Antibody Fv designs against a Leptospira STAS domain protein

The binder covers a surface of the Leptospira STAS domain protein made largely of strands and loops, where a lysine-rich stretch lies beside a hydrophobic patch near the C-terminus. All structures and outcomes here come from computation, not from experiment.

Target sequence: MEYIRKYSYFEIRKKTKAVEIEPLVAEVNDQVLNELNSVLAMAFYETNRHVKLEISKFDTLPFTVIEKLIKYALDLREKNRVLILSKPKPPIRKYIKTFSLEELILIL

Starting Fv: VH: EVQLVQSGAEVKKPGASVKVSCKASGYTFTKYAIHWVRQAPGQGLEWIGGINPFVGNKYYRRKFQGRVTMTADTSTSTVYMELSSLRSEDTAVYYCARTLGPIGTPPSGLGYWGQGTLVTVSS VL: DVQVTQSPSSLSASVGDRVTITCRSSQSVTESDGDNDLSWYLHKPGKAPQLLIYDISNRASGVPDRFSGSGSGTDFTLTISSLQPEDFATYYCLQDYDYPYTFGQGTKVEIK

In silico complex, binder last:
């Protein structure tokens, strides 16, 4: 029997090549951020997979989230794993280009 | 239009090495994995391995581990497969193929193929 | 490793025949979201393999309607509803659920 962990603010799909993380909310408050930390840690330590975060619901991302994702991507790269950010809205896509995140994070 | 163009046929002696190139065009090179598949005469298709060009991670079928090296050159959008310590049973057509979906992303399957490179190993 | 076994290894058929090829995997190739990592290929001598069907049942771009795929769990089927002269070839299934990726042995479809 396989146990599936339930999160309040994220849906998780553990696929063979990537762990897919889908936020169920459109804004990142402290509760969402705390749970995001737990989800990212689970994906990092409990799998050897790429990590994909779907960000289509967000108009913006707080800078603290962006800093966390940069560090996370660096940690994954050391393990030959990729952080994938998928479906960014235009404001976030422009932000990604401004900070040259495409060199470290795969943007889809 | 996605295209994969491979280097030309090679004739090698046992014990030598061969390096086959696969130049990609028509898409963002680093977003998709490239896999290598061969077919020896009278045999079926055999997966050799694959490479993700974004970070350069590689996966090899165990029987080729230690003899195969896959590399990617993002400046030329080219993937290479080098097979060393060649044997007569390595005589085959070698194909590169790109996944349908981006790295870690559906759909799975090998959607785009190079034209093939015949490698002949004979004494 | 995930093994895939095709049957039959060869068959003879006439133009217009309905052809069915099966592929069986040694374990499930279904992802946690229901996606299936099984695809079908056509291969003719002197040409590169051609993707026909992905995710069990989706036709690749440009593939005629006479090709269909079905299945679930570990049992999968490629069907050619009315065989055409250009369909005489060898067919392969591929699982890419887990490394190493494995092809079936192939099914050669020959003219009767």
């Amino acid at each position: 029997m396989e146990y599936i962990r339930k999160y309040s603010y994220f849906e998780i799909r553990k696929k063979t090549k990537a762990v897919e993380i889908e936020p169920l909310v459109a804004e990142v408050n402290d509760q969402v951020l705390n749970e995001l930390n737990s989800v990212l840690a689970m994906a990092f330590y409990e799998t050897n997979r790429h990590v994909k975060l779907e960000i289509s619901k967000f108009d913006t991302l707080p800078f603290t989230v962006i800093e966390k994702l940069i560090k996370y991507a660096l940690d994954l790269r050391e393990k030959n794993r990729v952080l994938i950010l998928s479906k960014p809205k235009p404001p976030i896509r422009k932000y990604i280009k401004t900070f040259s995140l495409e060199e470290l994070i795969l943007i889809l | 239009e996605v295209q994969l163009v491979q280097s030309g046929a090679e004739v090698k002696k046992p014990g030598a090495s061969v390096k086959v190139s696969c130049k990609a065009s028509g898409y963002t090179f680093t977003k998709y994995a490239i896999h290598w598949v061969r077919q020896a005469p009278g045999q079926g298709l055999e997966w050799i391995g694959g490479i993700n060009p974004f970070v350069g991670n590689k996966y090899y079928r165990r029987k080729f581990q230690g003899r195969v090296t896959m590399t990617a050159d993002t400046s030329t959008s080219t993937v290479y497969m080098e097979l060393s310590s060649l044997r007569s049973e390595d005589t085959a057509v070698y194909y590169c193929a790109r996944t349908l979906g981006p790295i870690g992303t559906p759909p799975s399957g090998l959607g785009y193929w190079g034209q093939g490179t015949l490698v002949t190993v004979s004494s | 490793d995930v093994q895939v076994t095709q049957s039959p290894s060869s068959l003879s058929a006439s133009v217009g025949d309905r052809v069915t090829i099966t592929c069986r995997s040694s374990q499930s190739v279904t992802e946690s979201d229901g996606d299936n990592d099984l695809s079908w290929y056509l291969h003719k001598p002197g040409k590169a393999p051609q993707l026909l069907i992905y995710d069990i049942s989706n036709r690749a771009s440009g593939v005629p309607d006479r090709f269909s795929g079905s299945g679930s769990g570990t049992d999968f089927t490629l069907t050619i509803s009315s065989l055409q002269p250009e369909d005489f070839a060898t067919y392969y299934c591929l699982q890419d659920y887990d490394y190493p990726y494995t092809f079936g042995q192939g099914t050669k479809v020959e003219i009767k």

Numbering is sequential along each chain, not by an antibody scheme. Binder residues are marked VH or VL, and unmarked residues belong to the target. At the start, VL faces R13 through K17, while VH covers N80, V82 and L104 through L108. Each design is built on the template, meaning the best design so far.

1. VH N57Y and VL S32L replace an asparagine that rests on N80 and a serine that hydrogen-bonds to the K14 backbone. Predicted binding outlook: strongly negative. The complex cannot be placed reliably, so the new contacts and each swap's share of the loss are unknown. The starting Fv remains the template.

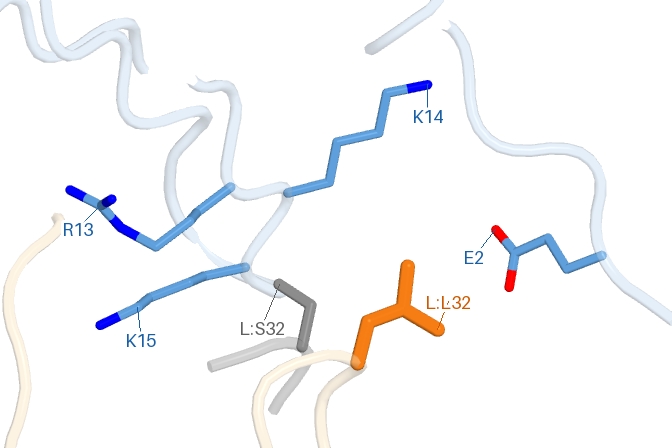
VL S32L is shown with the old side chain in gray, the new one in orange, and target E2, R13, K14 and K15 in blue. These views use one predicted model apiece and draw its polar contacts as dashes; only those that persist from model to model count as bonds in the text.

2. VH G104A adds a methyl where glycine grazes K17, A18, E20, K52 and I84, while VL S32R replaces the serine bonded to K14. The pair is expected to weaken binding. The alanine meets K17 and H50, and the arginine forms a salt bridge with E2. Hydrogen bonds from VL to K14 and T16 disappear, which may outweigh those gains.

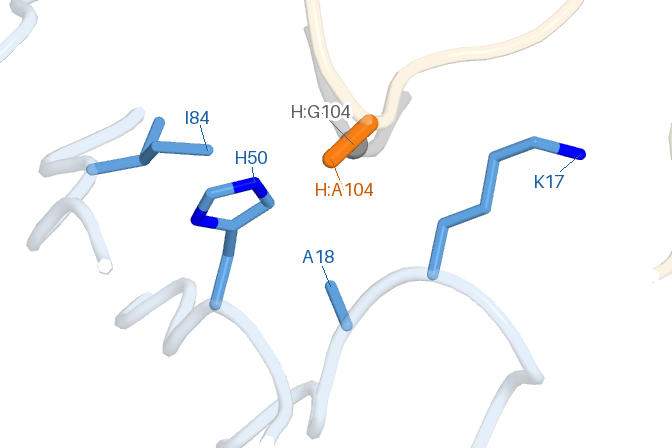
VH G104A is shown with target K17, A18, H50 and I84.

3. VH G56N changes a glycine with no lasting target contact, and VL D37Y an aspartate that only brushes T16. Predicted call: enhances binding. The tyrosine lies against T16 and K17, plausibly giving the lysine's hydrocarbon stem a ring to rest on. The asparagine stays off the target, though its neighbors gain hydrogen bonds to R77 and N80, so either swap may contribute. Both enter the template.

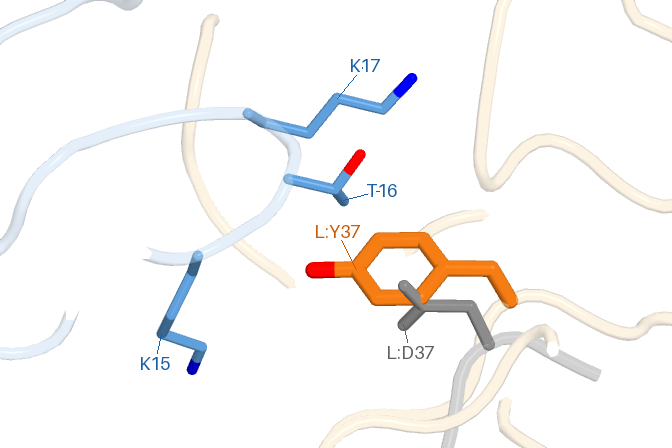
VL D37Y appears beside target K15, T16 and K17.

4. VH G104T puts a branched side chain where glycine skims K17, A18, H50, K52 and I84. The computed outlook for binding is negative. Threonine fits against most of these residues, but the hydrogen bonds from VH N57 to N80 and from VL Y101 to K17 are lost. As with alanine, filling this space may push other contacts out of place.

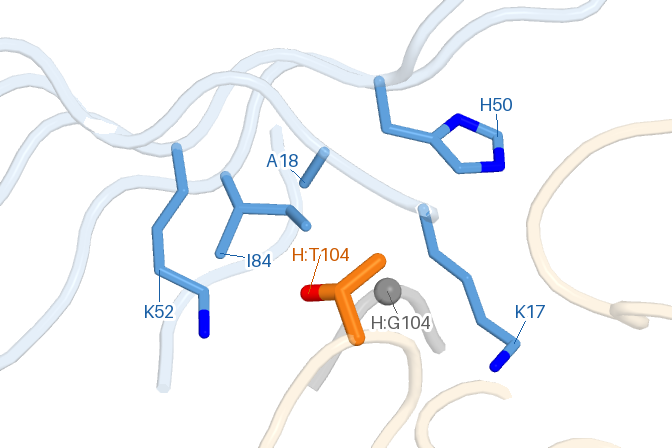
VH G104T is drawn among target K17, A18, H50, K52 and I84.

5. VL E31D shortens a glutamate that lies along K15 and hydrogen-bonds to the T16 backbone. The swap is expected to weaken binding greatly. Aspartate hardly reaches either residue and loses the hydrogen bond. Since the charge is unchanged, the position appears to depend on the reach of glutamate's extra methylene.

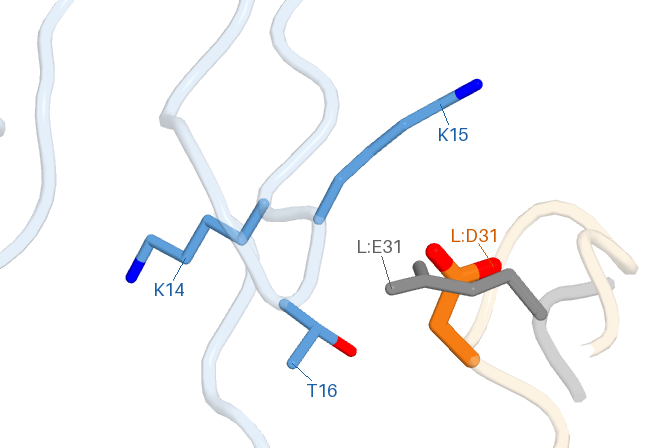
VL E31D is shown with target K14, K15 and T16.

6. VH N52P replaces an asparagine in faint contact with H50 and V82, and VL E31L replaces the glutamate at K15 and T16. Predicted call: sharply reduces binding. No dependable arrangement of the complex emerges. Leucine cannot make glutamate's hydrogen bond, and proline may distort CDR-H2, but the two effects cannot be separated.

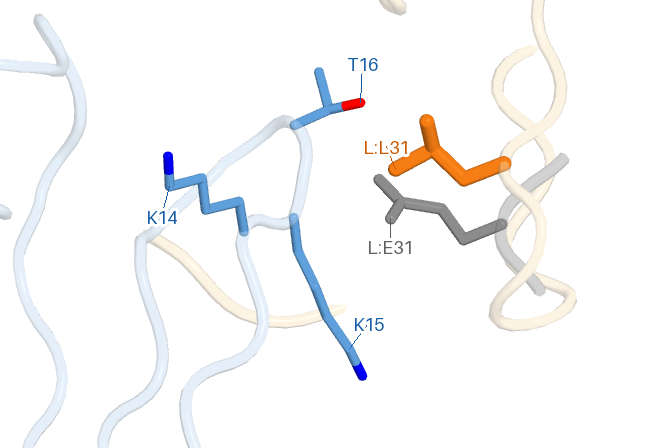
VL E31L appears beside target K14, K15 and T16.

7. VL D35Y replaces an aspartate salt-bridged to K15, though near the like-charged E20, and VL Y37N replaces the ring on T16 and K17. Modelled binding outlook: negative. Neither new residue keeps a stable hold on the target. Giving up the ion pair and the ring probably costs more than any relief from E20 repulsion returns.

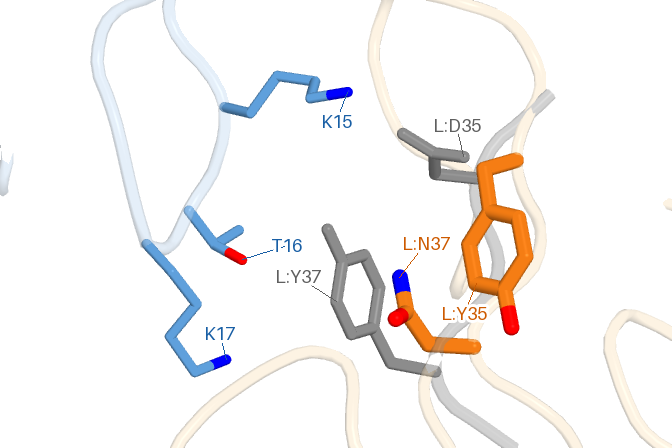
VL Y37N and VL D35Y are shown with target K15, T16 and K17.

8. VH F54I changes the ring covering V82 and E103 through L106, and VL Y37F removes the hydroxyl from the ring on T16 and K17. Together they are expected to leave binding about as is. Isoleucine keeps the hydrophobic contacts, though not E103 or the backbone bond to R77, and phenylalanine keeps both partners. Nonpolar bulk seems to be the main need at both sites. The template is unchanged.

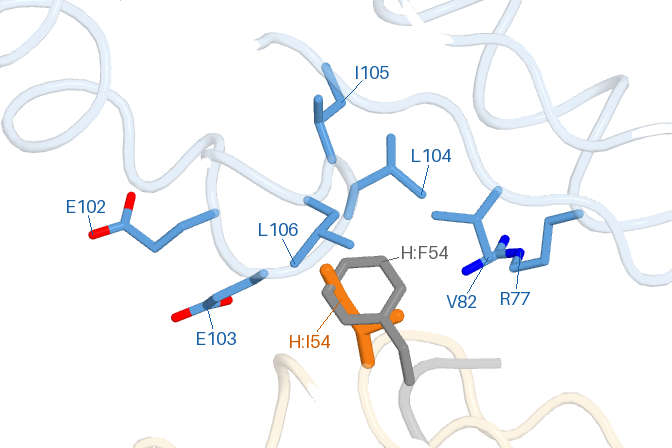
VH F54I is drawn with target R77, V82 and E102 through L106.

9. VH I103L alters a residue at the fringe of H50, I84 and L106, and VH T105F replaces a threonine hydrogen-bonded to K52. Predicted call: reduces binding. Leucine settles on V82 and L106, and phenylalanine on K17, A18 and I84. The added packing apparently fails to repay the lost hydrogen bonds to K52, I107 and K17.

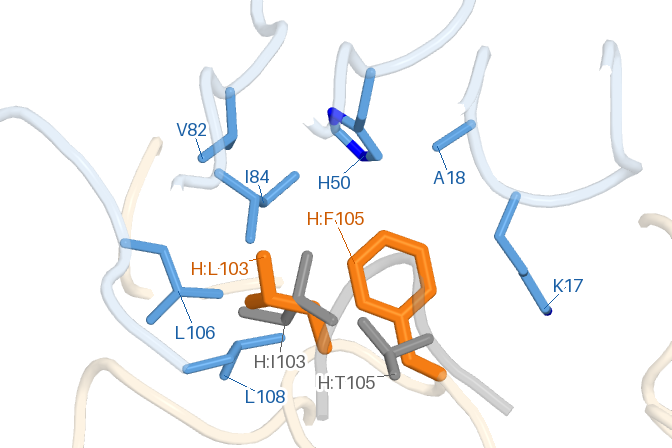
VH T105F and VH I103L appear with target K17, A18, H50, V82, I84, L106 and L108.

10. VH N52F enlarges the asparagine near H50 and V82, while VL Y37N again takes the ring off T16 and K17. The predicted outlook for binding is negative. Phenylalanine reaches V82 and L106, but VL N37 has no steady partner and VL E31 loses its bond to the T16 backbone. The loss may lie in VL, which leaves the phenylalanine's own effect open.

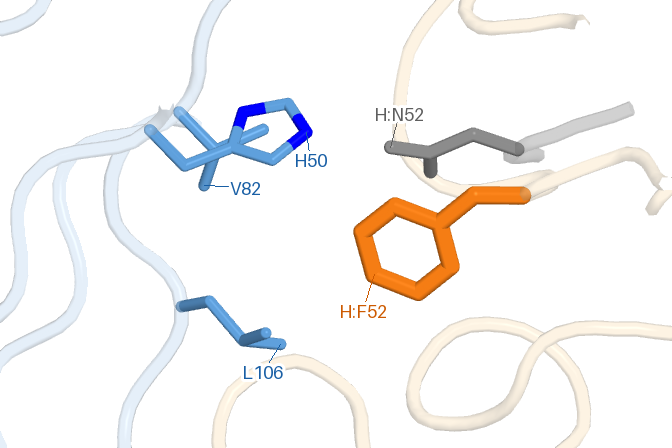
VH N52F is shown with target H50, V82 and L106.

11. VL D96N neutralizes an aspartate whose backbone hydrogen-bonds to K17. The swap is expected to weaken binding severely. That bond survives, and VL D33 even gains a salt bridge to R13, so the contacts do not explain the drop. The negative charge may attract the lysine-rich stretch from a distance or support the shape of CDR-L3.

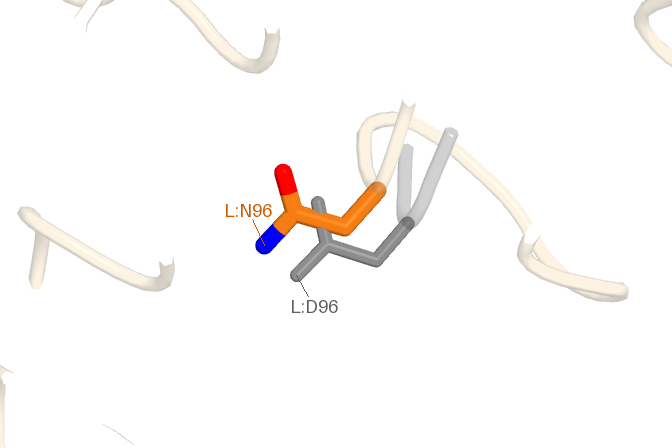
VL D96N is shown with no target residue near enough to draw.

12. VH V55Y puts a large ring where valine sits against R77, N80 and V82. Predicted call: reduces binding. Tyrosine extends to R81 and hydrogen-bonds to the L104 backbone, but it leaves N80, and VH F54 loses its backbone bond to R77. The bulk may shift CDR-H2 from its preferred seat.

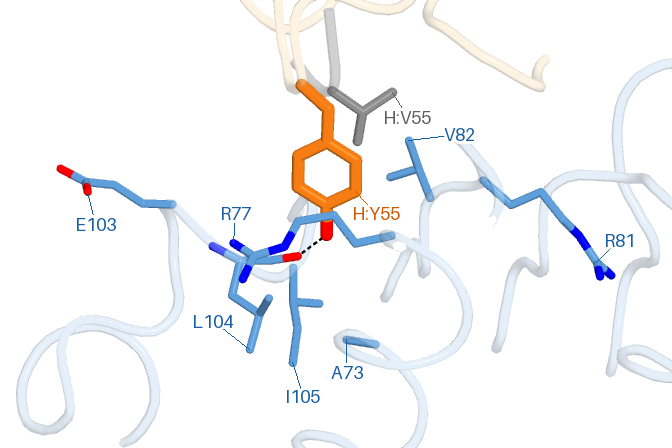
VH V55Y is drawn with target residues including R77, R81, V82 and L104.

13. VH N52E brings a longer, acidic side chain to the position that just grazes H50 and V82. Computed binding outlook: positive. Glutamate hydrogen-bonds to H50, with no other change in contacts. Its length probably brings a good acceptor within range of the histidine ring. The swap joins the template.

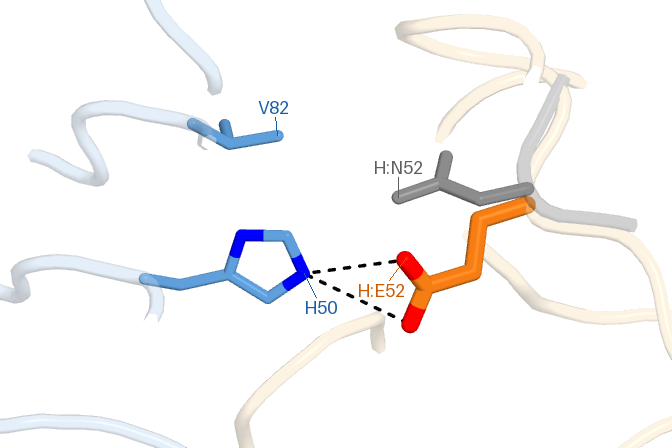
VH N52E appears beside target H50 and V82.

14. VH N57Q lengthens the amide that touches N80 and bonds to its backbone, and VH L100G removes a side chain with no regular target contact. The pair is expected to improve binding. Glutamine keeps both interactions, VH E52 closes on H50, and VH V55 gains contact with R81 and a backbone bond to N80, while VH T105 releases K52. CDR-H2 seems better seated, through either swap or both. Both are carried forward.

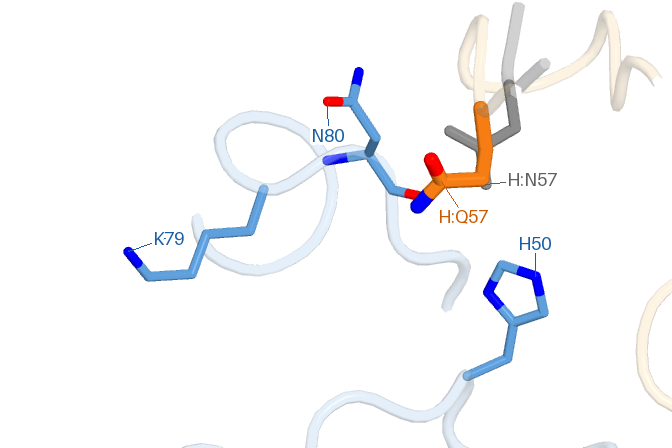
VH N57Q is shown with target H50, K79 and N80.

15. VH F54A trims the ring on V82 and E103 through L106, and VH T105Q extends a residue now only loosely touching K17, K52 and L108. Predicted call: reduces binding. Glutamine bonds to K52 and leans on L108, but alanine retains only the backbone bond to R77. Uncovering the hydrophobic patch is the likelier cause.

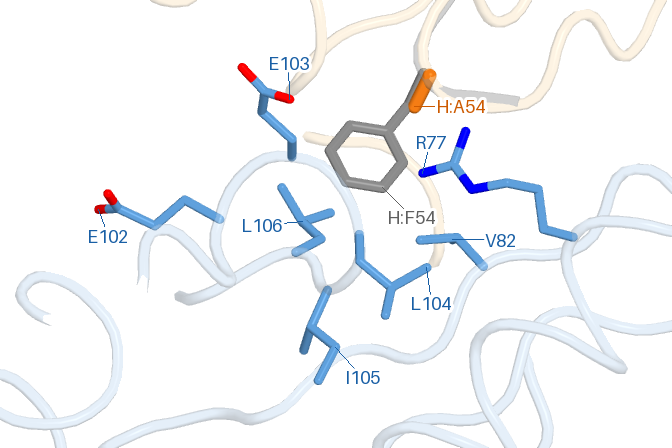
VH F54A is drawn with target R77, V82 and E102 through L106.

16. VH P106S replaces a proline that brushes K17, and VL Y37D returns the tyrosine on T16 and K17 to aspartate. The modelled outlook for binding is negative. Neither new residue engages the target, and VL Y101 loses its hydrogen bond to K17. The missing ring fits the earlier results, although a looser CDR-H3 could contribute. The template stands.

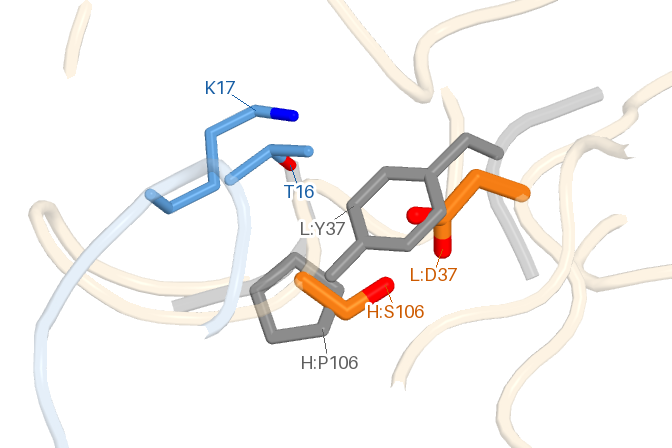
VL Y37D and VH P106S appear with target T16 and K17.

The best overall is design 14, which carries VH N52E, G56N, N57Q and L100G together with VL D37Y. It is predicted to bind far better than the start, and its interface is modelled with confidence.

Final Fv: VH: EVQLVQSGAEVKKPGASVKVSCKASGYTFTKYAIHWVRQAPGQGLEWIGGIEPFVNQKYYRRKFQGRVTMTADTSTSTVYMELSSLRSEDTAVYYCARTGGPIGTPPSGLGYWGQGTLVTVSS VL: DVQVTQSPSSLSASVGDRVTITCRSSQSVTESDGDNYLSWYLHKPGKAPQLLIYDISNRASGVPDRFSGSGSGTDFTLTISSLQPEDFATYYCLQDYDYPYTFGQGTKVEIK

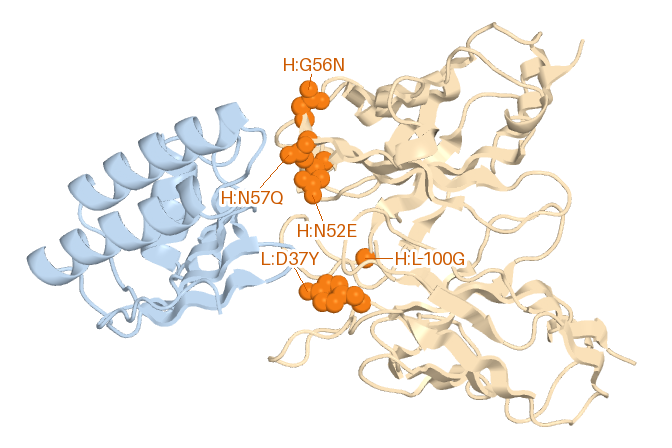
The whole final complex shows the target in pale blue and the binder in pale orange, with side chains that differ from the start as orange spheres.

Along K15 to K17, the predictions favor acidic side chains and one well-placed ring. VL E31 needs its full length and VL D96 apparently its charge, while VL D33 and VL D35 pair with K15. VL position 37 does best with tyrosine, or probably phenylalanine, although it is never changed alone.

On the other side, the predictions favor a large hydrophobic residue at VH 54 to cover V82 and L104 through L106, and a compact valine at VH 55. They also favor glutamate at VH 52 for H50 and an amide at VH 57 for the N80 backbone. Glycine is preferred at VH 104. Avoid added bulk at VH 55 and across VH 103 to 105, where new packing comes with lost hydrogen bonds and weaker predicted binding.